Student: The target is a DNA topology modulation protein from Bacillota.

Target sequence: MKKIIVIGPSGSGKSTLARKIAPILNLPLYHLDQLFWQAGWKSISQEAFTEKLQEIVKKEEWIIDGNFNHSLEIRIEKADAIIFLDVPRRLYFPRIFKRYFQNYGRVRVDMSPGCVEQLDTEFLKFVWTFSKKVRPSLIEKLKGLKPEQTLIVLRSKKEVNFFIENLPSSKSDKT

Starting binder: MFEELKKLMKRLFGGQDWWDEFLEEFQEKSKGASSDYEAMKEFLDLLLDYAEENGEDPRAIEIVKFLLRAILSF

Predicted starting complex, target first:
């Protein structure tokens, strides 16, 4: 495996997995969030993102961490393996919930009384519902994989740890 | 999902004097949008620009950024 896609919902641990396996496999790691987001949480255009992504997938070796489902086919075309963290919403949503309130969702100071507080539940509900609705589109894209491509589905932290522990190392000729 | 997103953002910003101008610009820019993801991304990106340019509450701006991150992580 020299061209690896790592995908899964936010809060599933996909970036952590990617950071752990990259040194074991001795592969360069690219985080799509870092390509897409600029200072001040401004995103680049879809065309610019596609161009950057196409430059990366032309390389001989890579691990690409990130979903961005609308561009997944660009990665799938070149990939040897796809690692899909198919973690249930109940396992990753608490991290989304925590991030919302720690970093982004406290809007009670200097706002109109109750306006944003009333919306917190609706924003989190929107994200919960959105995650349910987009998964089928991702699964459909994974159905078109070629026989020479490997799909690895990991559904729990235990399965992730087992996968890492049994990963063949490029630095060692272990048996 | 895009209609729900528009409803939520209207509740957050719809009372602002720039809201109607924002909607007009979005509708013009989105005349060829090929998917709901592209439409939602363009909507939130443009909304973020308007909110920052017009000095909106920083916490309301962070909610827009949170939604961008959440939507694009899928």
């Amino acid at each position: 495996m020299k061209k690896i896609i790592v995908i899964g919902p936010s809060g599933s641990g996909k970036s952590t997995l990617a950071r752990k396996i990259a040194p074991i496999l001795n592969l360069p790691l690219y985080h799509l969030d870092q390509l897409f987001w600029q200072a001040g949480w401004k995103s680049i255009s879809q065309e610019a993102f596609t161009e950057k992504l196409q430059e990366i997938v032309k390389k001989e070796e890579w691990i690409i961490d990130g979903n961005f489902n609308h561009s997944l086919e660009i990665r799938i075309e070149k990939a040897d393996a796809i690692i899909f963290l198919d973690v249930p919403r109940r396992l990753y949503f608490p991290r989304i919930f925590k991030r919302y309130f720690q970093n982004y969702g406290r809007v009670r100071v200097d706002m109109s009384p109750g306006c944003v507080e009333q919306l917190d539940t609706e924003f989190l509900k929107f994200v919960w519902t959105f995650s349910k609705k987009v998964r089928p589109s991702l699964i459909e894209k994974l159905k078109g994989l070629k026989p020479e491509q490997t799909l690895i589905v990991l559904r729990s932290k235990k399965e992730v740890n087992f996968f890492i522990e049994n990963l063949p190392s490029s630095k060692s000729d272990k048996t | 999902m895009f209609e729900e997103l528009k409803k939520l953002m209207k509740r957050l910003f719809g009372g602002q004097d720039w809201w109607d101008e924002f909607l007009e610009e979005f509708q013009e820019k989105s005349k060829g949008a090929s998917s709901d993801y592209e439409a939602m991304k363009e909507f939130l990106d443009l909304l973020l620009d308007y909110a920052e340019e017009n000095g909106e509450d920083p916490r309301a701006i962070e909610i827009v950024k949170f939604l961008l991150r959440a939507i694009l992580s899928f």

Tutor: All structures and effects on binding here are computed predictions, not measurements.

Student: One candidate edits the binder from K to W at position 65 and A to V at position 70. K65 touches target W41 and hydrogen-bonds to the backbone of target G40, while A70 touches target V127. What happens?

Tutor: The modelled interaction gets weaker, with no reliable binding arrangement to inspect. Tryptophan may be too bulky here, or valine may suit the helix poorly.

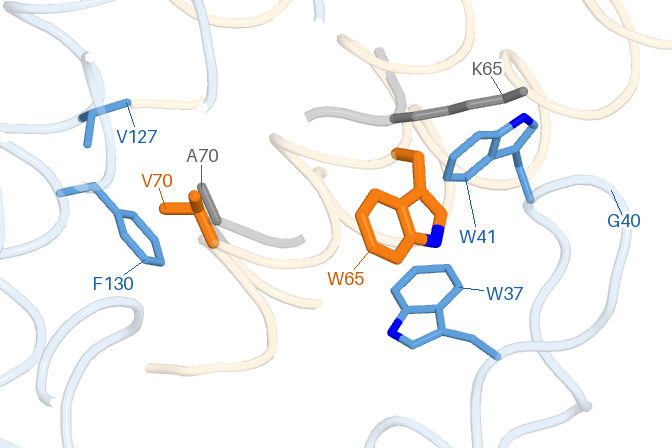
K to W at position 65 and A to V at position 70 near target W41 and V127, with old side chains gray, new ones orange and target residues blue. Throughout, dashed lines are the polar contacts of just the one model drawn; some don't hold up in repeat predictions, and the text doesn't count them.

Student: What about D to I at position 49 and E to D at position 62? D49 forms a salt bridge with target K42, and E62 touches target Y104.

Tutor: The modelled interaction hardly changes, so the parent sequence stays. D62 still reaches Y104, but both I49 and binder E52 lack the salt bridges to K42, suggesting that those contribute little.

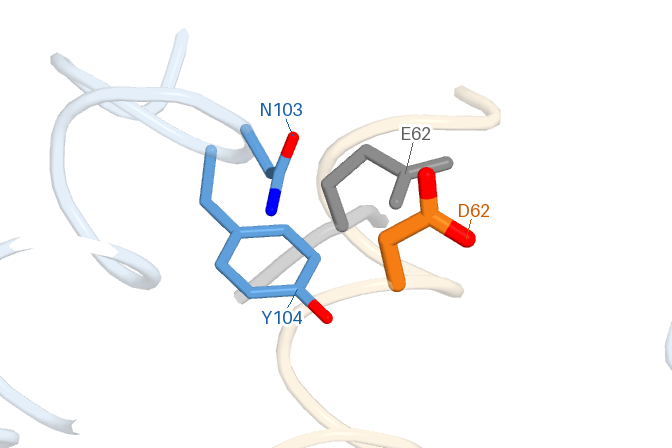
E to D at position 62, with target N103 and Y104.

Student: Take E to A at position 56, R to E at position 59 and L to S at position 72. E56 has no stable partner, R59 touches target V107, and L72 lies against target F36, W37 and F68.

Tutor: Together they weaken the modelled interaction, leaving its geometry uncertain. Small, polar serine plausibly suits that aromatic patch badly, though the charge changes could also matter.

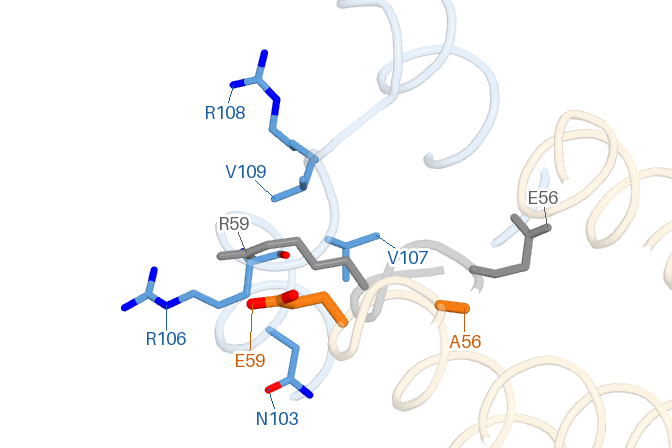
R to E at position 59 and E to A at position 56, near target R106, V107 and R108.

Student: And A to E at position 70 with F to W at position 74? A70 touches target V127, and the terminal F74 sits among target P9, Y92, F130, S131 and V134.

Tutor: The modelled interaction gets stronger, and this becomes the parent sequence. E70 adds a hydrogen bond to target S10 and a salt bridge to target R99. W74 keeps most of the old packing and makes backbone hydrogen bonds with target F68 and N69. Either edit could be responsible.

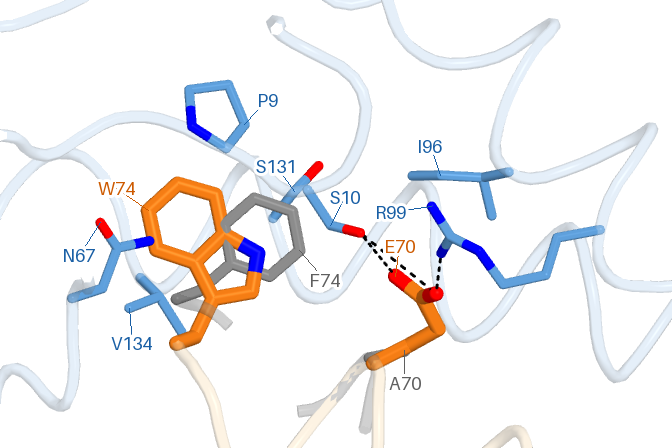
F to W at position 74 and A to E at position 70, with target P9, S10, R99 and V134.

Student: How about R to L at position 11 and A to I at position 60? R11 touches target L119 and pairs with target E122; A60 makes no lasting contact.

Tutor: That gives a much weaker modelled interaction. L11 trades its partners for target Q118, and I60 meets target V107. Losing arginine's reach and charge may hurt, as may crowding by isoleucine.

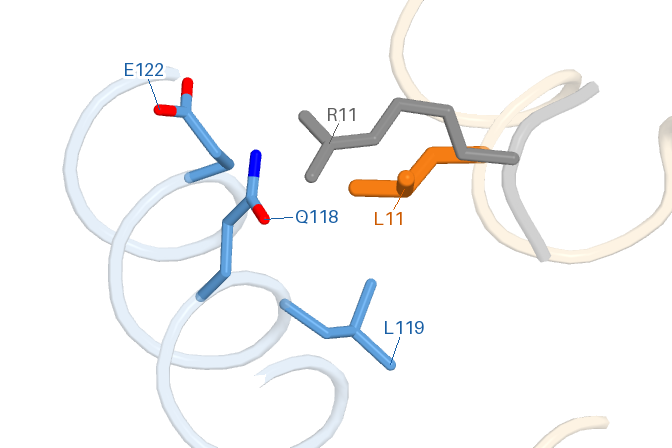
R to L at position 11, with target Q118, L119 and E122.

Student: Consider E to T at position 52 and E to A at position 70. E52 pairs with target K42, and E70 contacts target S10, I96, R99 and V127.

Tutor: The modelled interaction weakens. T52 has no consistent partner, and A70 keeps only V127. Since the K42 bridges seem dispensable, shortening residue 70 is the likelier cause.

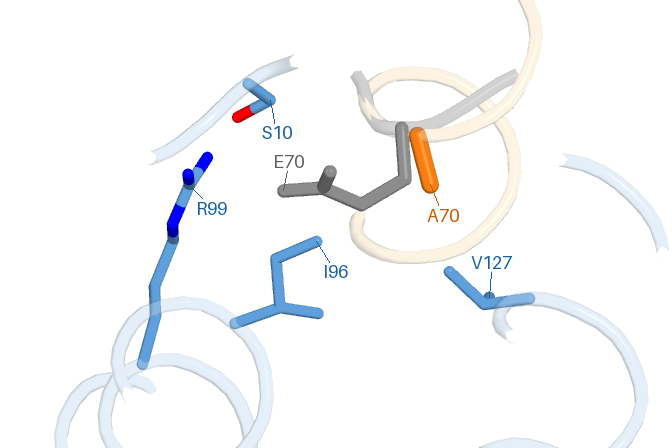
E to A at position 70, with target S10, I96, R99 and V127.

Student: What does L to V at position 72 do alone? In this parent sequence, L72 touches just target W37.

Tutor: It strengthens the modelled interaction and is carried forward. V72 meets target F36, W37 and F68, and binder W74 gains target R135. A compact hydrophobic side chain probably lets the helix end settle better against the aromatic patch.

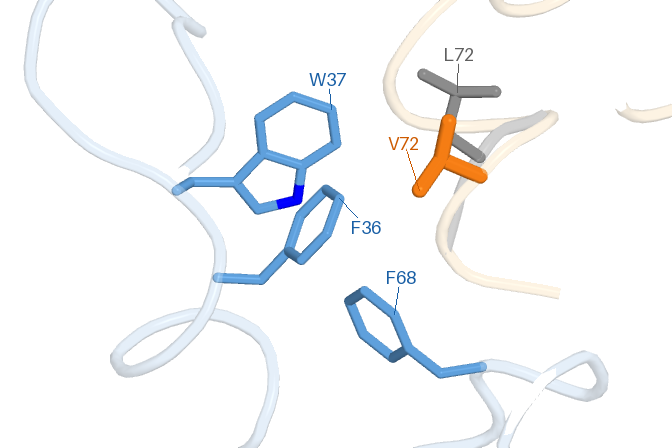
L to V at position 72, with target F36, W37 and F68.

Student: Next come D to H at position 49, I to K at position 63 and K to A at position 65. D49 pairs with target K42, I63 touches target Y100 and F123, and K65 touches target W41.

Tutor: The modelled interaction gets stronger, so all three join the parent sequence. K63 keeps those aromatic neighbours, adds target V116 and forms a salt bridge with target D120. A65 still touches W41, which H49 only grazes. Lysine's greasy stem and charged tip seem well matched to this site, but the credit cannot be divided.

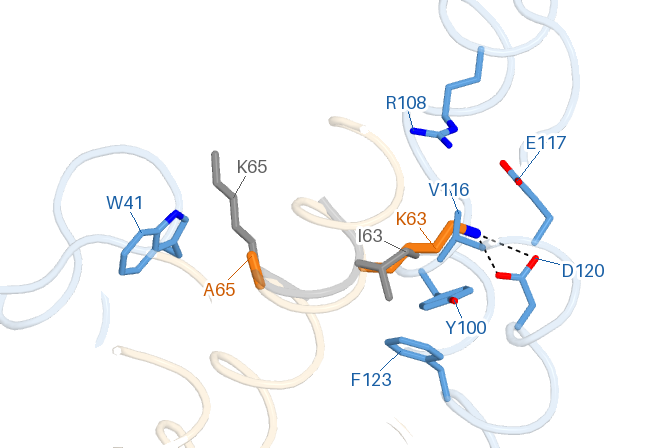
I to K at position 63 and K to A at position 65, with target W41, Y100, D120 and F123.

Student: And Y to Q at position 37? Y37 rests against target H70 and hydrogen-bonds to it.

Tutor: The modelled interaction is essentially unchanged, and Y37 stays. Q37 touches target F130 instead, so the H70 contact appears replaceable.

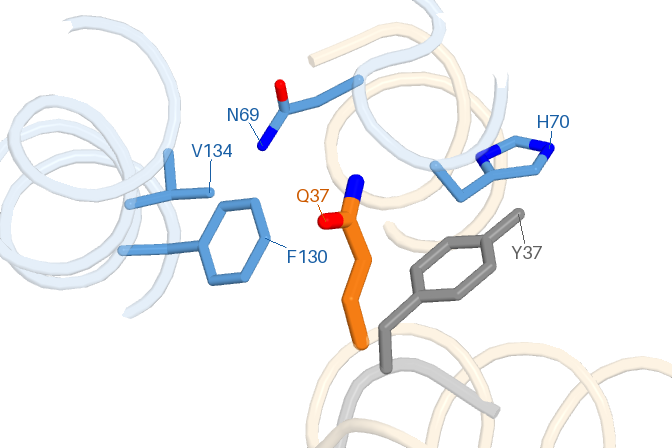
Y to Q at position 37, with target H70 and F130.

Student: Suppose we have L to I at position 12 and I to G at position 61. L12 touches target V116 and L119, while I61 brushes target W41.

Tutor: A weaker modelled interaction results. I12 shifts to target L119 and F123, and G61 remains marginal. Glycine may destabilize the helix, though the altered packing at position 12 could contribute.

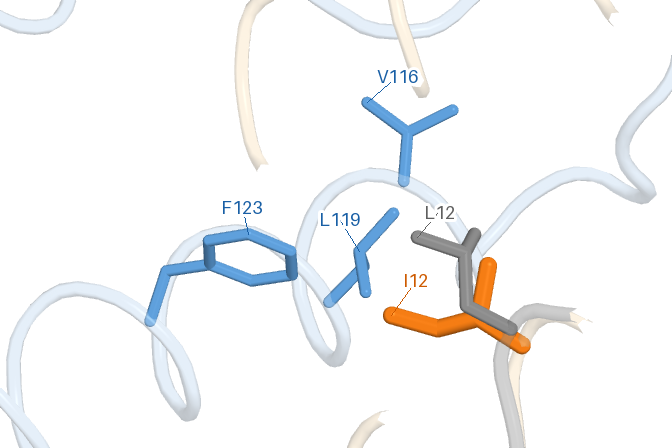
L to I at position 12, with target V116, L119 and F123.

Student: What about R to L at position 11, Y to Q at position 37 and K to E at position 63? R11 pairs with target E122, Y37 bonds to target H70, and K63 pairs with target D120.

Tutor: The modelled interaction gets far weaker, and no dependable placement emerges. Q37 is neutral alone, which points to the others. Both remove positive charge beside acidic target residues, and E63 would probably repel D120.

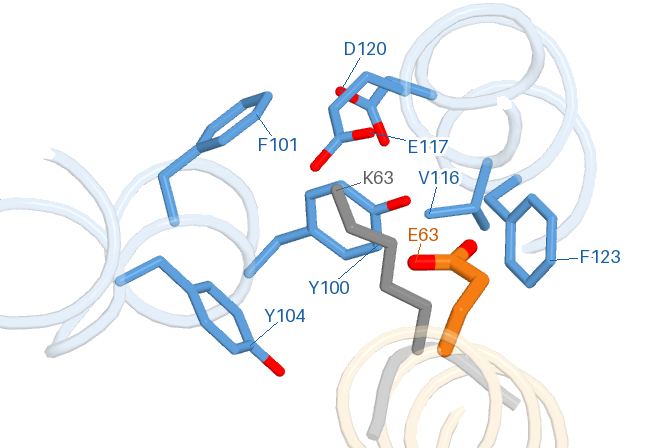
K to E at position 63, laid onto the parent sequence's pose, near target Y100, E117, D120 and F123.

Student: Another candidate has E to W at position 4 and E to Q at position 70. E4 touches target F126; E70 touches target V127 and bonds to target S10 and R99.

Tutor: Here the modelled interaction strengthens, giving a new parent sequence. W4 spreads over target K125, F126 and T129. Q70 keeps only V127, and binder R11 loses its bridge to target E122, so neither salt bridge looks essential. Tryptophan's broad surface may outweigh those losses, although it is not tried alone.

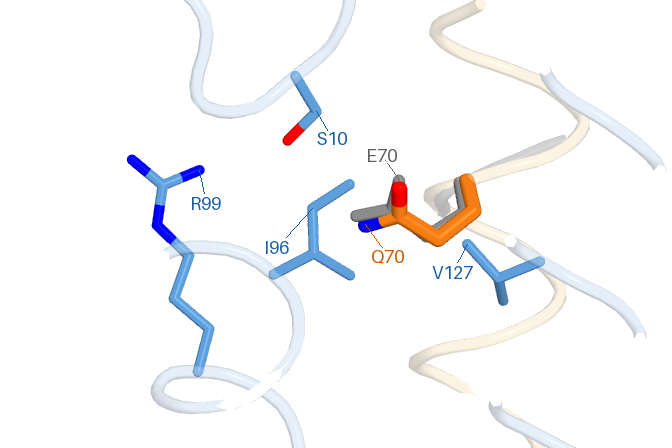
E to Q at position 70, with target S10, I96, R99 and V127.

Student: What follows from A to Y at position 65 and L to A at position 68? They touch target W41 and W37, respectively.

Tutor: The modelled interaction weakens sharply. The binder shifts, both new residues touch W41, and binder W4 loses target K125 and T129. Tyrosine may crowd W41, as tryptophan might at this position, while alanine gives up the packing on W37.

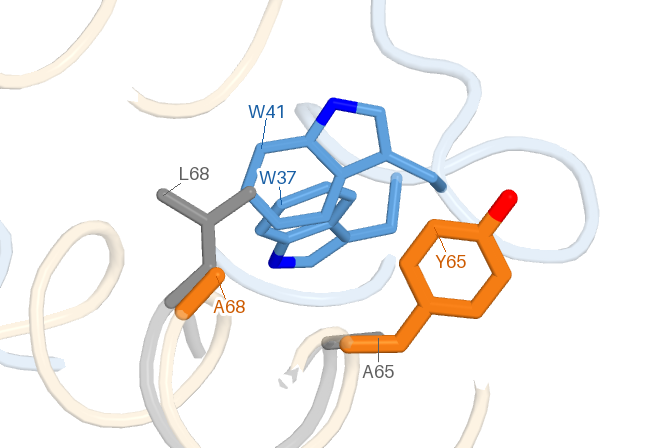
L to A at position 68 and A to Y at position 65, with target W37 and W41.

Student: And S to P at position 73? S73 hydrogen-bonds to target D33 and W37, and to the backbone of target F68.

Tutor: With proline, the modelled interaction gets weaker. Only the backbone bond survives, and binder W74 loses target S131 and R135. The missing hydroxyl and stiffer backbone likely both matter.

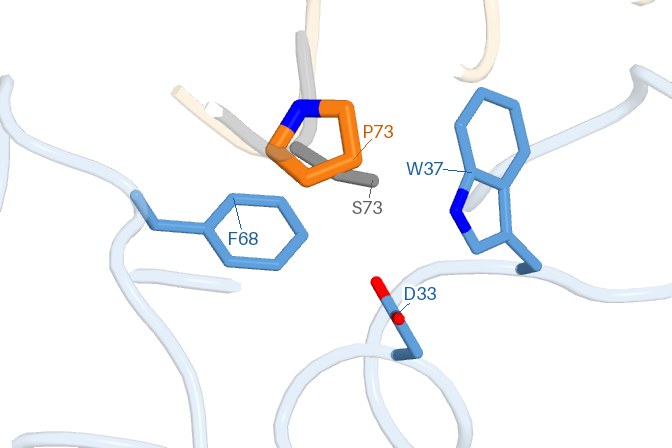
S to P at position 73, with target D33, W37 and F68.

Student: How does I to F at position 71 fare? I71 lies against target F126 and F130.

Tutor: The modelled interaction becomes much weaker. F71 touches the same rings, but binder M40 loses F130, and binder S73 loses its hydrogen bonds to target W37 and F68. The larger side chain probably displaces its neighbours.

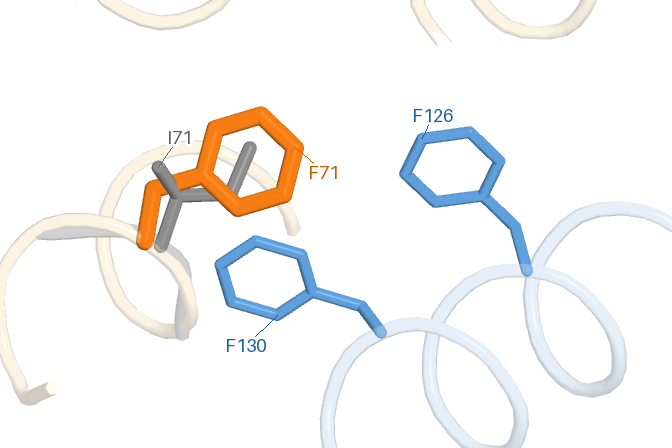
I to F at position 71, with target F126 and F130.

Student: Take L to K at position 8 and W to M at position 74. L8 touches target E122, F123 and F126. W74 contacts target P9, N69, F130, S131, V134 and R135.

Tutor: These greatly weaken the modelled interaction. K8 forms a salt bridge with E122 but leaves both phenylalanines, and M74 retains only F130, S131 and V134. Lost hydrophobic packing at either site could explain it.

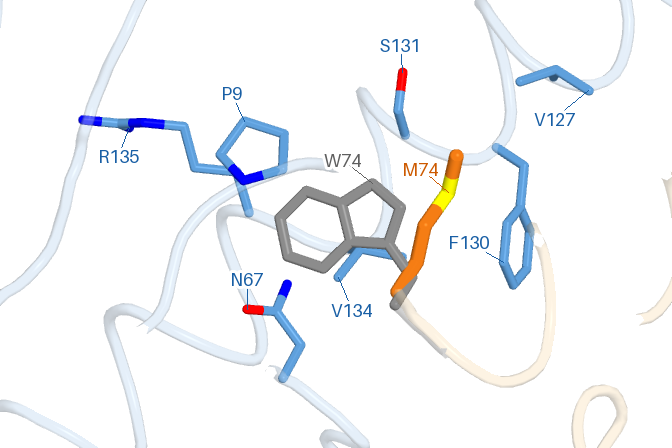
W to M at position 74, with target P9, F130, S131, V134 and R135.

Student: What about Y to R at position 37, where Y37 touches target H70?

Tutor: The modelled interaction holds about steady, so the parent sequence remains. R37 touches and hydrogen-bonds to H70, while binder V72 loses target F68. Position 37 again seems tolerant.

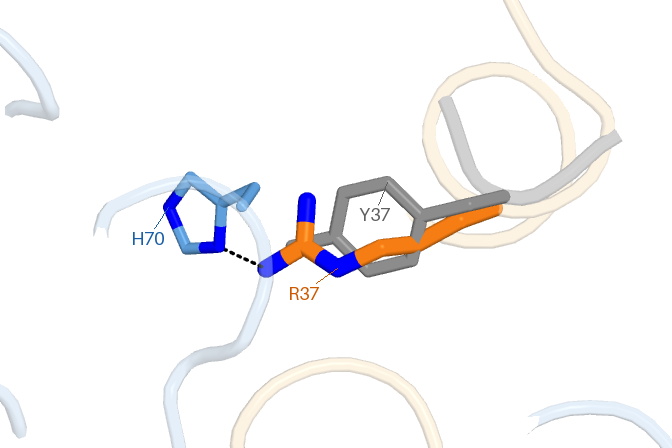
Y to R at position 37, with target H70.

Student: Which design is best overall?

Tutor: The one carrying W4, H49, K63, A65, Q70, V72 and W74. Its modelled interaction is far stronger than the starting binder's, and its interface is confidently predicted.

Final binder: MFEWLKKLMKRLFGGQDWWDEFLEEFQEKSKGASSDYEAMKEFLDLLLHYAEENGEDPRAIEKVAFLLRQIVSW

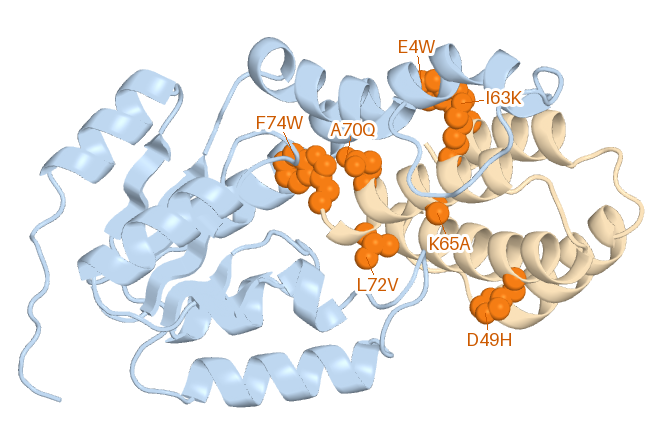
The final complex, with the target pale blue, the binder pale orange and side chains that differ from the start as orange spheres.

Student: So what does this target want from a binder?

Tutor: The predictions favor well-fitted hydrophobic packing, led by the binder's fourth helix and terminal residue. The clearest evidence supports compact valine at 72 against target F36, W37 and F68, isoleucine at 71 against target F126 and F130, and serine at 73 bonding to target D33 and W37.

Combined edits suggest tryptophan at 74 beside target P9 and V134, leucine at 68 on target W37, and alanine at 65 beside target W41. They also favor lysine at 63 near target D120, and glutamate or glutamine at 70. In the binder's first helix, W4, L8, R11 and L12 cover the target surface from V116 to T129. Position 37 appears adaptable, as does 49.

The predictions argue against phenylalanine at 71 and proline at 73. Less certainly, they discourage large aromatics at 65, negative charge at 63, leucine at 11, glycine at 61, and trading hydrophobic packing for a salt bridge at 8.